Student: The target is a DUF7660 domain-containing protein.

Target sequence: MNAYETGRSADISATDLDRVASHADVAHIVERMLHDLRAHPDAWENGTLERFLDALAASFDALPPLHANRGERMPDQPTWKLIAEVLVMATGYE

Starting nanobody: QLQLVESGGGLVQAGGSMRLSCAASGSVFLYQMGWHRQAPGKQRELVAAILLSGTYYDDSVKGRFTISRDNTKNTVYLQMNSLKVEDTAVYYCARFDYRRGREKTYWGQGTQVTVSS

In silico complex, binder last:
């Protein structure tokens, strides 16, 4: 396994996510995720609609646990990067 | 099973610096990773965490400690500067798996940090 296949999820790298700054960038990330699902469905732990939605809900719900212990809260408005990261995370791709 | 192995601890004089490493046997990419510490007779406390896009620091270490990660090496770091005697503790690396059906916290074995005056 080469280094390019490490540090990736659904064909999306950390560098790809670092470049996300707009709604259009998120749309492109999602299109790449769709392509990867079609090509490598077995790599997606959450590759059915039900599993993906369940994982997506859980991923958003998990974002604030560090803040709950300290009375801090998540920002009211997420960055586009954060949205893309959560979408990729919900694939369960490892 | 995921294994987390901390290293880099030891003895350091107050005011000094030290870098801890946490080598993971699996991915740290897009996982919430953290460092906790436990002094003798005290509860284990969260020191620093790295979220998807951001970082968290306990007020007692803010400005002195920096958490970072290298996703290609599956390694998380804690850079500790301006160390104080009260930073003396066993430091533990953690991975928080929040995916449904797999909600679990994985802990390392810990590495001792001792800050002498």
């Amino acid at each position: 396994m080469n280094a390019y296949e490490t540090g990736r999820s659904a064909d999306i790298s950390a560098t790809d996510l670092d470049r996300v700054a707009s709604h259009a960038d998120v749309a492109h990330i999602v299109e790449r995720m769709l392509h990867d699902l079609r090509a490598h469905p077995d790599a997606w732990e959450n590759g059915t609609l039900e599993r993906f939605l369940d994982a997506l809900a859980a991923s958003f719900d998990a974002l604030p646990p560090l803040h709950a212990n300290r009375g801090e809260r998540m920002p009211d408005q997420p960055t586009w990067k954060l949205i893309a990261e959560v979408l990729v995370m919900a694939t369960g791709y490892e | 099973q995921l294994q987390l192995v901390e290293s880099g601890g030891g003895l350091v004089q107050a005011g000094g610096s030290m870098r801890l490493s946490c080598a993971a046997s699996g991915s740290v990419f897009l996982y919430q990773m953290g460092w906790h510490r436990q002094a003798p007779g005290k509860q284990r406390e969260l020191v620093a965490a790295i979220l998807l896009s951001g970082t968290y620091y306990d007020d007692s270490v803010k400005g002195r400690f920096t958490i970072s990660r290298d996703n290609t090496k599956n390694t998380v770091y804690l850079q500790m500067n301006s160390l104080k005697v009260e930073d003396t503790a066993v430091y533990y690396c953690a991975r928080f798996d929040y995916r449904r059906g797999r909600e679990k916290t994985y802990w390392g074995q810990g590495t001792q940090v001792t800050v002498s005056s």

All structures and binding outcomes here are computed predictions, and none has been measured.

What do R to Y at position 99, R to Y at position 100 and R to M at position 102 do to the nanobody's interaction with the target?

Tutor: They are predicted to loosen it, so the starting design remains the running best. The binder's R100 forms a salt bridge with the target's D54, while R99 and R102 graze the target's E94. Removing positive charge beside these acids may be the cost, but the mutant cannot be placed reliably.

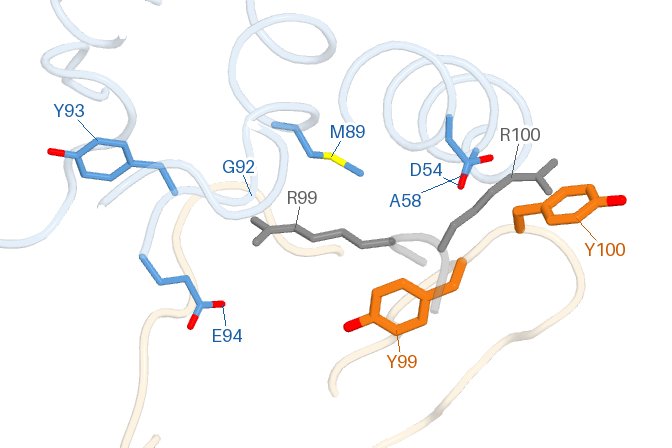
R to Y at positions 99 and 100, laid onto the earlier pose near target D54 and E94, with old side chains gray, new ones orange and target residues blue. The close-ups each come from a single predicted structure, whose polar contacts are dashed; a bond that most other predictions lack is treated as absent in the text.

Student: Which way does binding move with F to Y at position 29, Y to F at position 31 and Y to R at position 56?

Tutor: Downward, in the prediction. Originally, F29 rests on the target's S9 and A14, Y31 brushes its E94, and Y56 lies against its R70. An arginine might repel R70, but the mutant's pose is uncertain and no single replacement can be blamed.

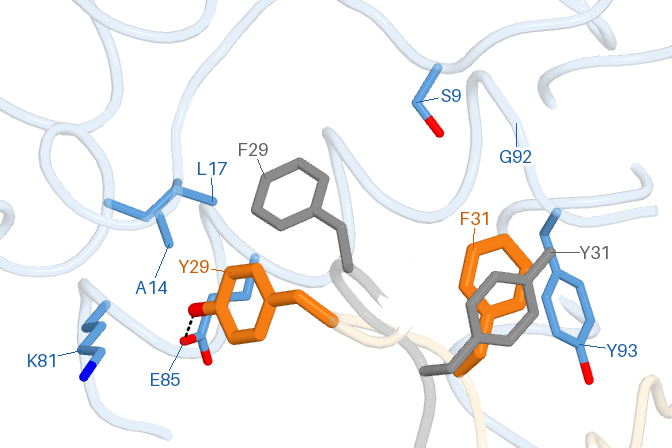
F to Y at position 29 and Y to F at position 31, near target S9, A14 and Y93.

Student: Would F to Y at position 96 be preferred over the running best?

Tutor: Yes, it is predicted to bind far better and becomes the running best. F96 has no consistent contact, whereas Y96 meets the target's N69, whose polar amide plausibly suits a hydroxyl-bearing ring. The binder's Q32 also gains a hydrogen bond to the target's R70, and S53 and Y98 settle against the target's L17 and L66, respectively.

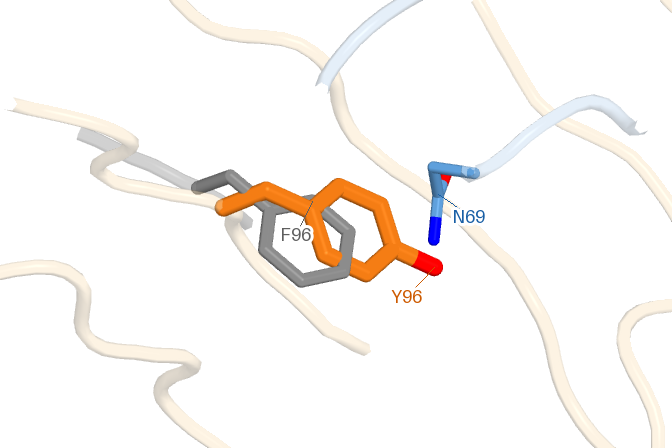
F to Y at position 96, beside target N69.

Student: How does Y to N at position 31 compare with the running best?

Tutor: Its predicted affinity falls far short. Y31, in the CDR1 loop, lies against the target's Y93 and hydrogen-bonds to the backbone of its E94. Asparagine is polar but probably too short to do both, though there is no dependable pose to confirm that.

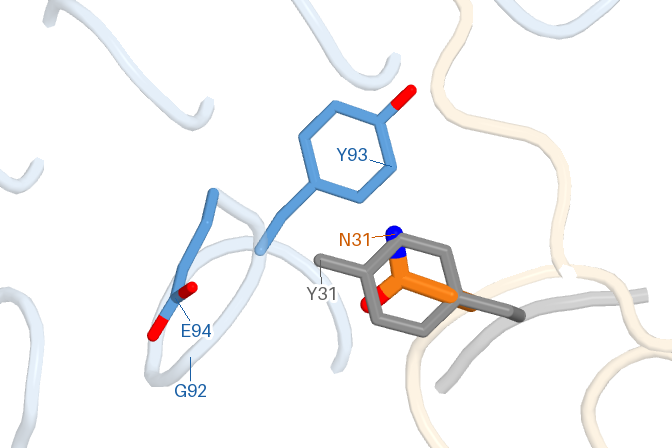
Y to N at position 31, near target Y93 and E94.

Student: Would Y to L at position 31 make the binder better?

Tutor: Probably not; it looks far worse, again with no trustworthy pose. Leucine offers neither a ring for the target's Y93 nor a hydroxyl for its E94 backbone, which suggests that hydrophobicity alone is insufficient here.

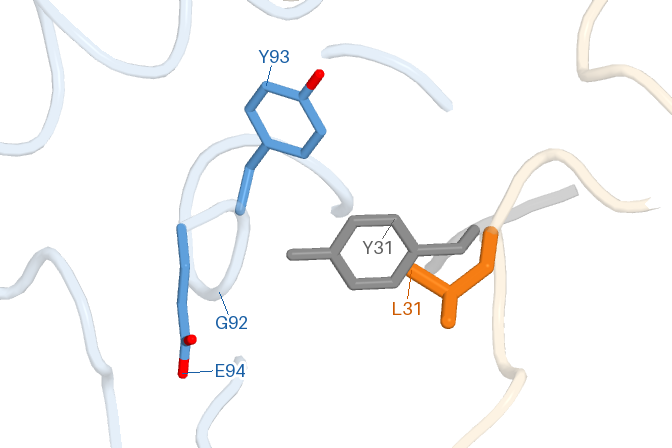
Y to L at position 31, near target Y93 and E94.

Student: Is the binder stronger or weaker with F to V at position 29, Y to W at position 31 and Y to D at position 56?

Tutor: Much weaker, by prediction, and its placement is unclear. The mutant removes the rings that touch the target's A14 and R70, and exchanges the hydrogen-bonding Y31 for a bulkier ring. Any of these could contribute.

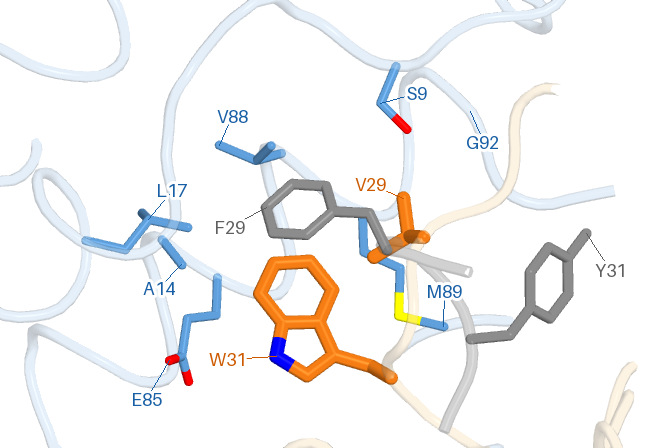
F to V at position 29 and Y to W at position 31, near target S9, A14 and G92.

Student: What do L to V at position 30, D to H at position 97 and E to Y at position 103 do to the interaction?

Tutor: They tighten the modelled interaction, and all three are carried forward. L30 touches the target's S9, V88 and G92, while the smaller V30 sits on its M89 and G92. In CDR3, two acids without stable partners give way to rings: H97 meets the target's Y93, and Y103 touches and hydrogen-bonds to its N69. Neighboring contacts rearrange too, so the credit belongs to the set.

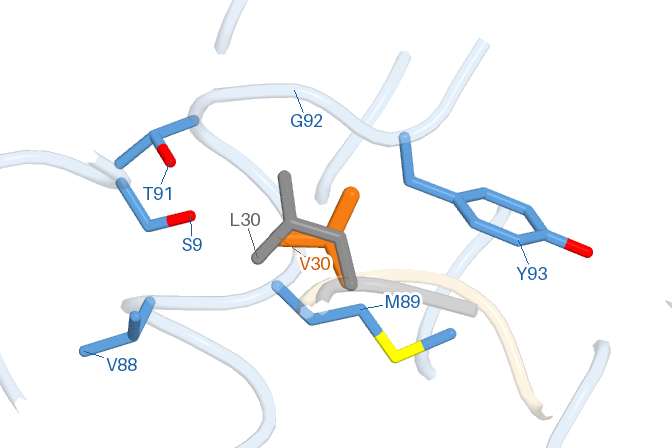
L to V at position 30, near target S9, V88, M89 and G92.

Student: In which direction does S to W at position 53 move binding?

Tutor: Sharply downward, as computed. S53, in CDR2, fits against the target's A14 and D18 and hydrogen-bonds to its K81 and E85. Tryptophan seems too large for that polar niche. The binder shifts, putting W53 near the target's P65 and E72 and pulling V30 off the target's M89 and G92.

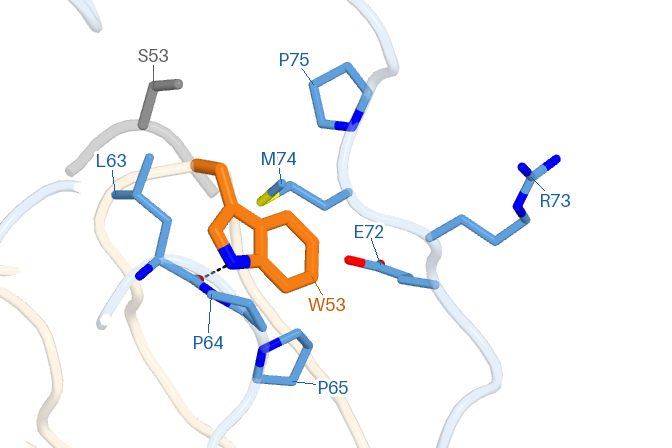
S to W at position 53, with the old binder laid onto the new pose, near target L63, P65 and E72.

Student: Would Q to E at position 32 be preferred for engaging the target?

Tutor: No; neither is predicted to bind better, so Q32 stays. Both lie against the target's L66 and R70. Glutamine hydrogen-bonds to R70 and the L66 backbone, whereas glutamate makes a salt bridge with R70 and a hydrogen bond to the target's N69. The binder's Y103 also loses its packing against N69, and the exchanges apparently cancel.

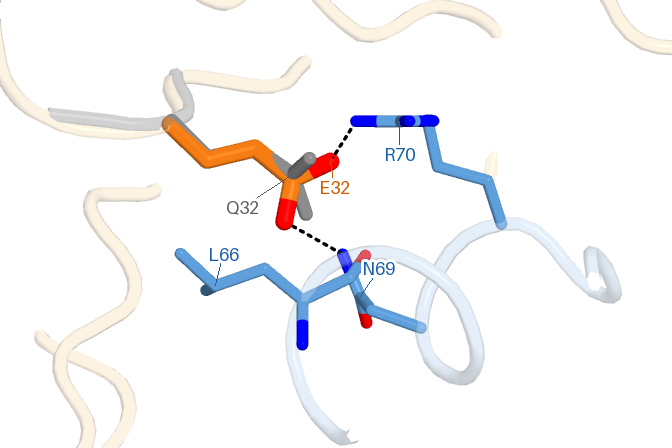
Q to E at position 32, near target L66, N69 and R70.

Student: How does G to S at position 54 compare in affinity?

Tutor: It is predicted to outperform the running best, and takes its place. Glycine only skims the target's E85, while serine hydrogen-bonds to it. A small hydroxyl donor probably helps by joining the binder's S53 around that carboxylate without crowding it.

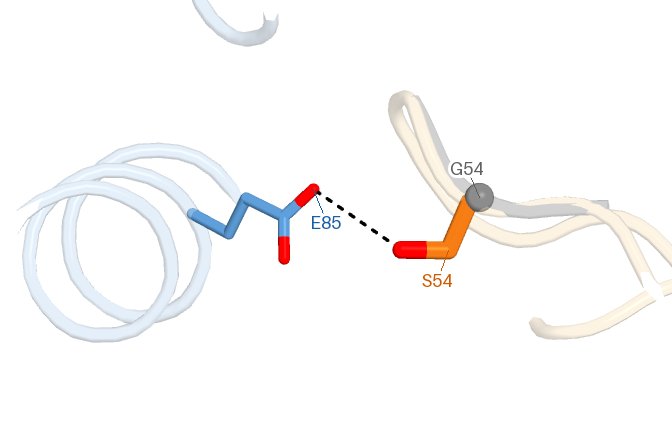
G to S at position 54, beside target E85.

Student: Would Y to E at position 56 improve the binder?

Tutor: Probably not; the prediction is worse. Glutamate still lies against the target's R70, as tyrosine does, but brings negative charge close to its E72, so repulsion is a likely cause. The backbone of the binder's S53 also loses its hydrogen bond to the target's E85.

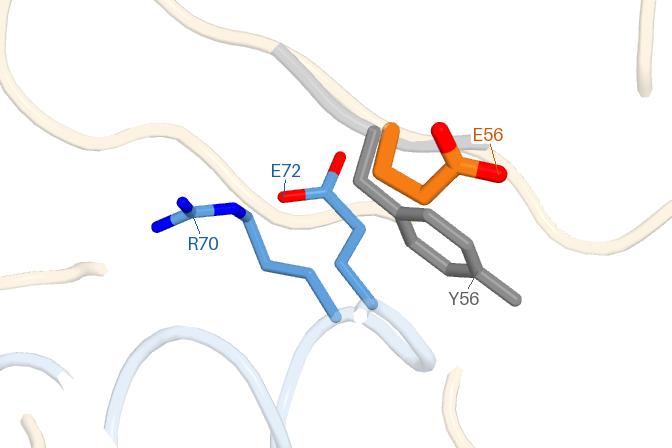
Y to E at position 56, near target R70 and E72.

Student: Does R to I at position 99 give a stronger binder or a weaker one?

Tutor: A far weaker one is predicted. In the running best, R99 forms a salt bridge with the target's D54, touches its A58 and E94, and hydrogen-bonds to the E94 backbone. Isoleucine merely rests on the target's Y93 and E94, and the binder's H97 loses contact with Y93. Arginine's reach and polar tip both seem to matter.

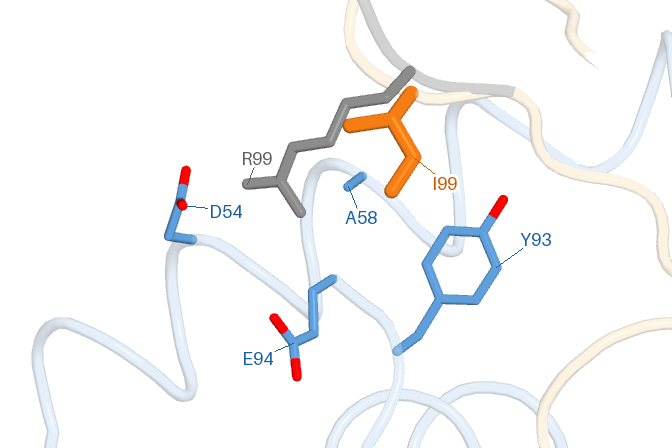
R to I at position 99, near target D54, A58, Y93 and E94.

Student: What does Q to E at position 32 do now that the binder carries S54?

Tutor: It loosens the predicted interaction. Glutamate makes the same contacts as before, but the binder's S54 now hydrogen-bonds to the target's R70 instead of its E85. Losing that E85 bond may explain why a previously neutral replacement becomes costly.

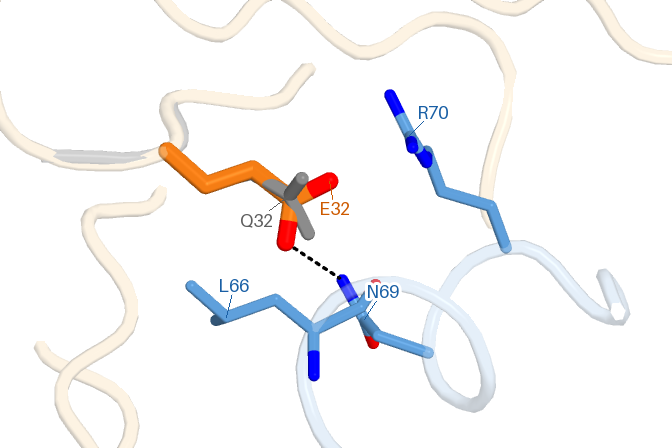
Q to E at position 32, beside target L66, N69 and R70.

Student: Which way does binding go with Y to F at position 31, L to F at position 51 and Y to R at position 103?

Tutor: Predicted binding deteriorates greatly. F31 still touches the target's Y93 but lacks the bond to its E94 backbone. R103 scarcely reaches the target's N69, whereas Y103 hydrogen-bonds to it and leans on the target's P65. F51 makes fuller contact than leucine, against the target's L66 and M89, yet S54 and the S53 backbone lose their bonds to the target's E85. The three effects cannot be separated.

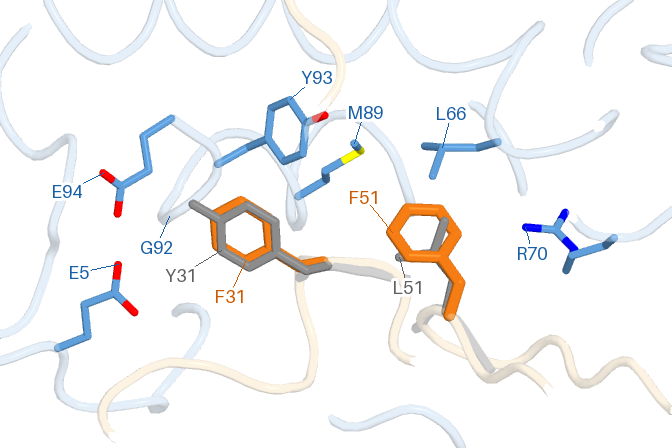
Y to F at position 31 and L to F at position 51, near target L66, M89, Y93 and E94.

Student: Would F to S at position 29 be preferred over the running best?

Tutor: No; their computed binding is about equal, and F29 stays. Its ring covers the target's S9, S13 and A14, while serine touches the target's G7 and hydrogen-bonds to S9. New contacts elsewhere, including the binder's L51 against the target's M89, may help offset the lost ring.

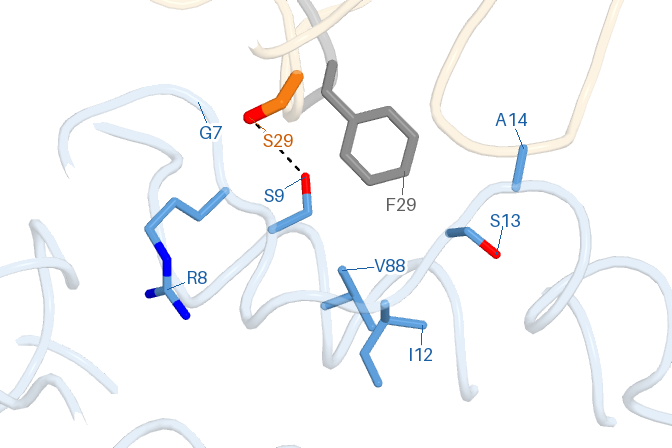
F to S at position 29, near target G7, S9, S13 and A14.

Student: How does the mutant with L to N at position 52 compare?

Tutor: Its expected affinity falls short. Leucine nestles against the target's L17, E85 and M89, but asparagine keeps only E85, presumably because an amide suits the two hydrophobic partners poorly. The binder's S53 gains a hydrogen bond to the target's D18, but the S53 backbone and S54 lose theirs to E85.

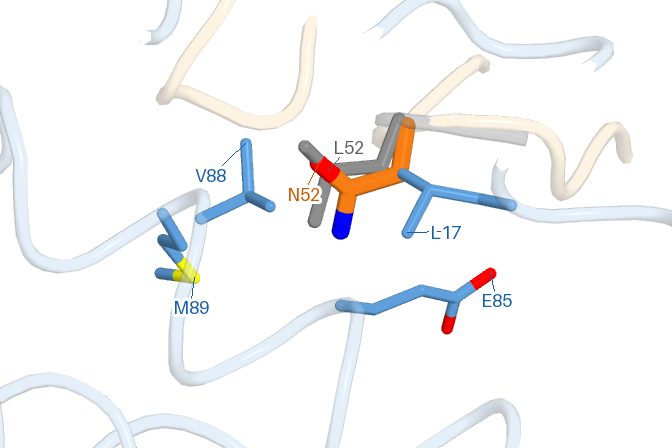
L to N at position 52, near target L17, E85 and M89.

Student: Would V to Y at position 30 make the binder better?

Tutor: Probably not; it is modelled as worse. Tyrosine keeps valine's contacts with the target's M89 and G92 and adds its S9. However, F29 leaves the target's S13 and S54 loses its bond to the target's E85, suggesting that the bulk disturbs the surrounding fit.

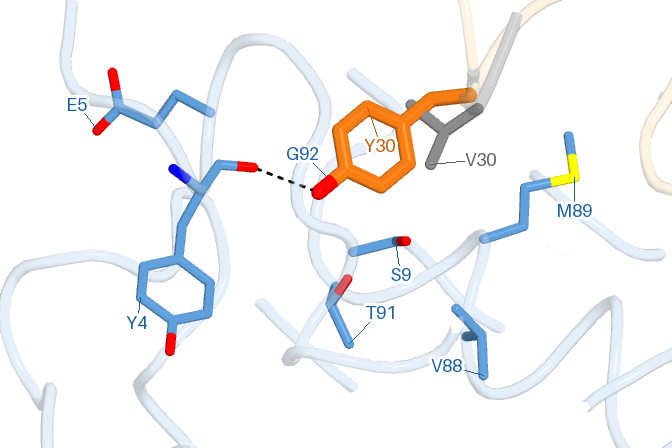
V to Y at position 30, near target S9, M89 and G92.

Student: Which design is best overall?

Tutor: The one carrying L to V at position 30, G to S at position 54, F to Y at position 96, D to H at position 97 and E to Y at position 103. It is predicted to bind far better than the start, with a confidently modelled interface.

Final sequence: QLQLVESGGGLVQAGGSMRLSCAASGSVFVYQMGWHRQAPGKQRELVAAILLSSTYYDDSVKGRFTISRDNTKNTVYLQMNSLKVEDTAVYYCARYHYRRGRYKTYWGQGTQVTVSS

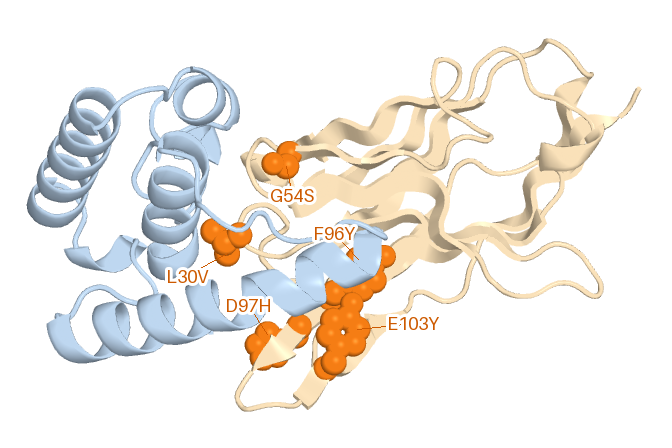
The whole final complex, with the target pale blue, the binder pale orange and side chains that differ from the start as orange spheres.

Student: What does this target want from a binder?

Tutor: The predictions favor tyrosine at position 31 for the target's Y93 and E94, arginine at 99 for its D54 and E94, and tyrosine at 96 for its N69. In CDR2, they favor hydrophobic leucine at 52 against the target's L17 and M89, followed by small serines at 53 and 54 that hydrogen-bond to its E85. The binder's Q32 and Y56 suit the target's R70, and Y98 covers the target's D61, A62 and P65, though no mutant tests it. The binder's V30, H97 and Y103 are favored as a group, while position 29 tolerates serine.

They disfavor large rings at 30 and 53, asparagine or leucine at 31, asparagine at 52 and losing the arginine at 99. They also disfavor glutamate at 56 and, once S54 is present, at 32, despite the target's positive R70 nearby.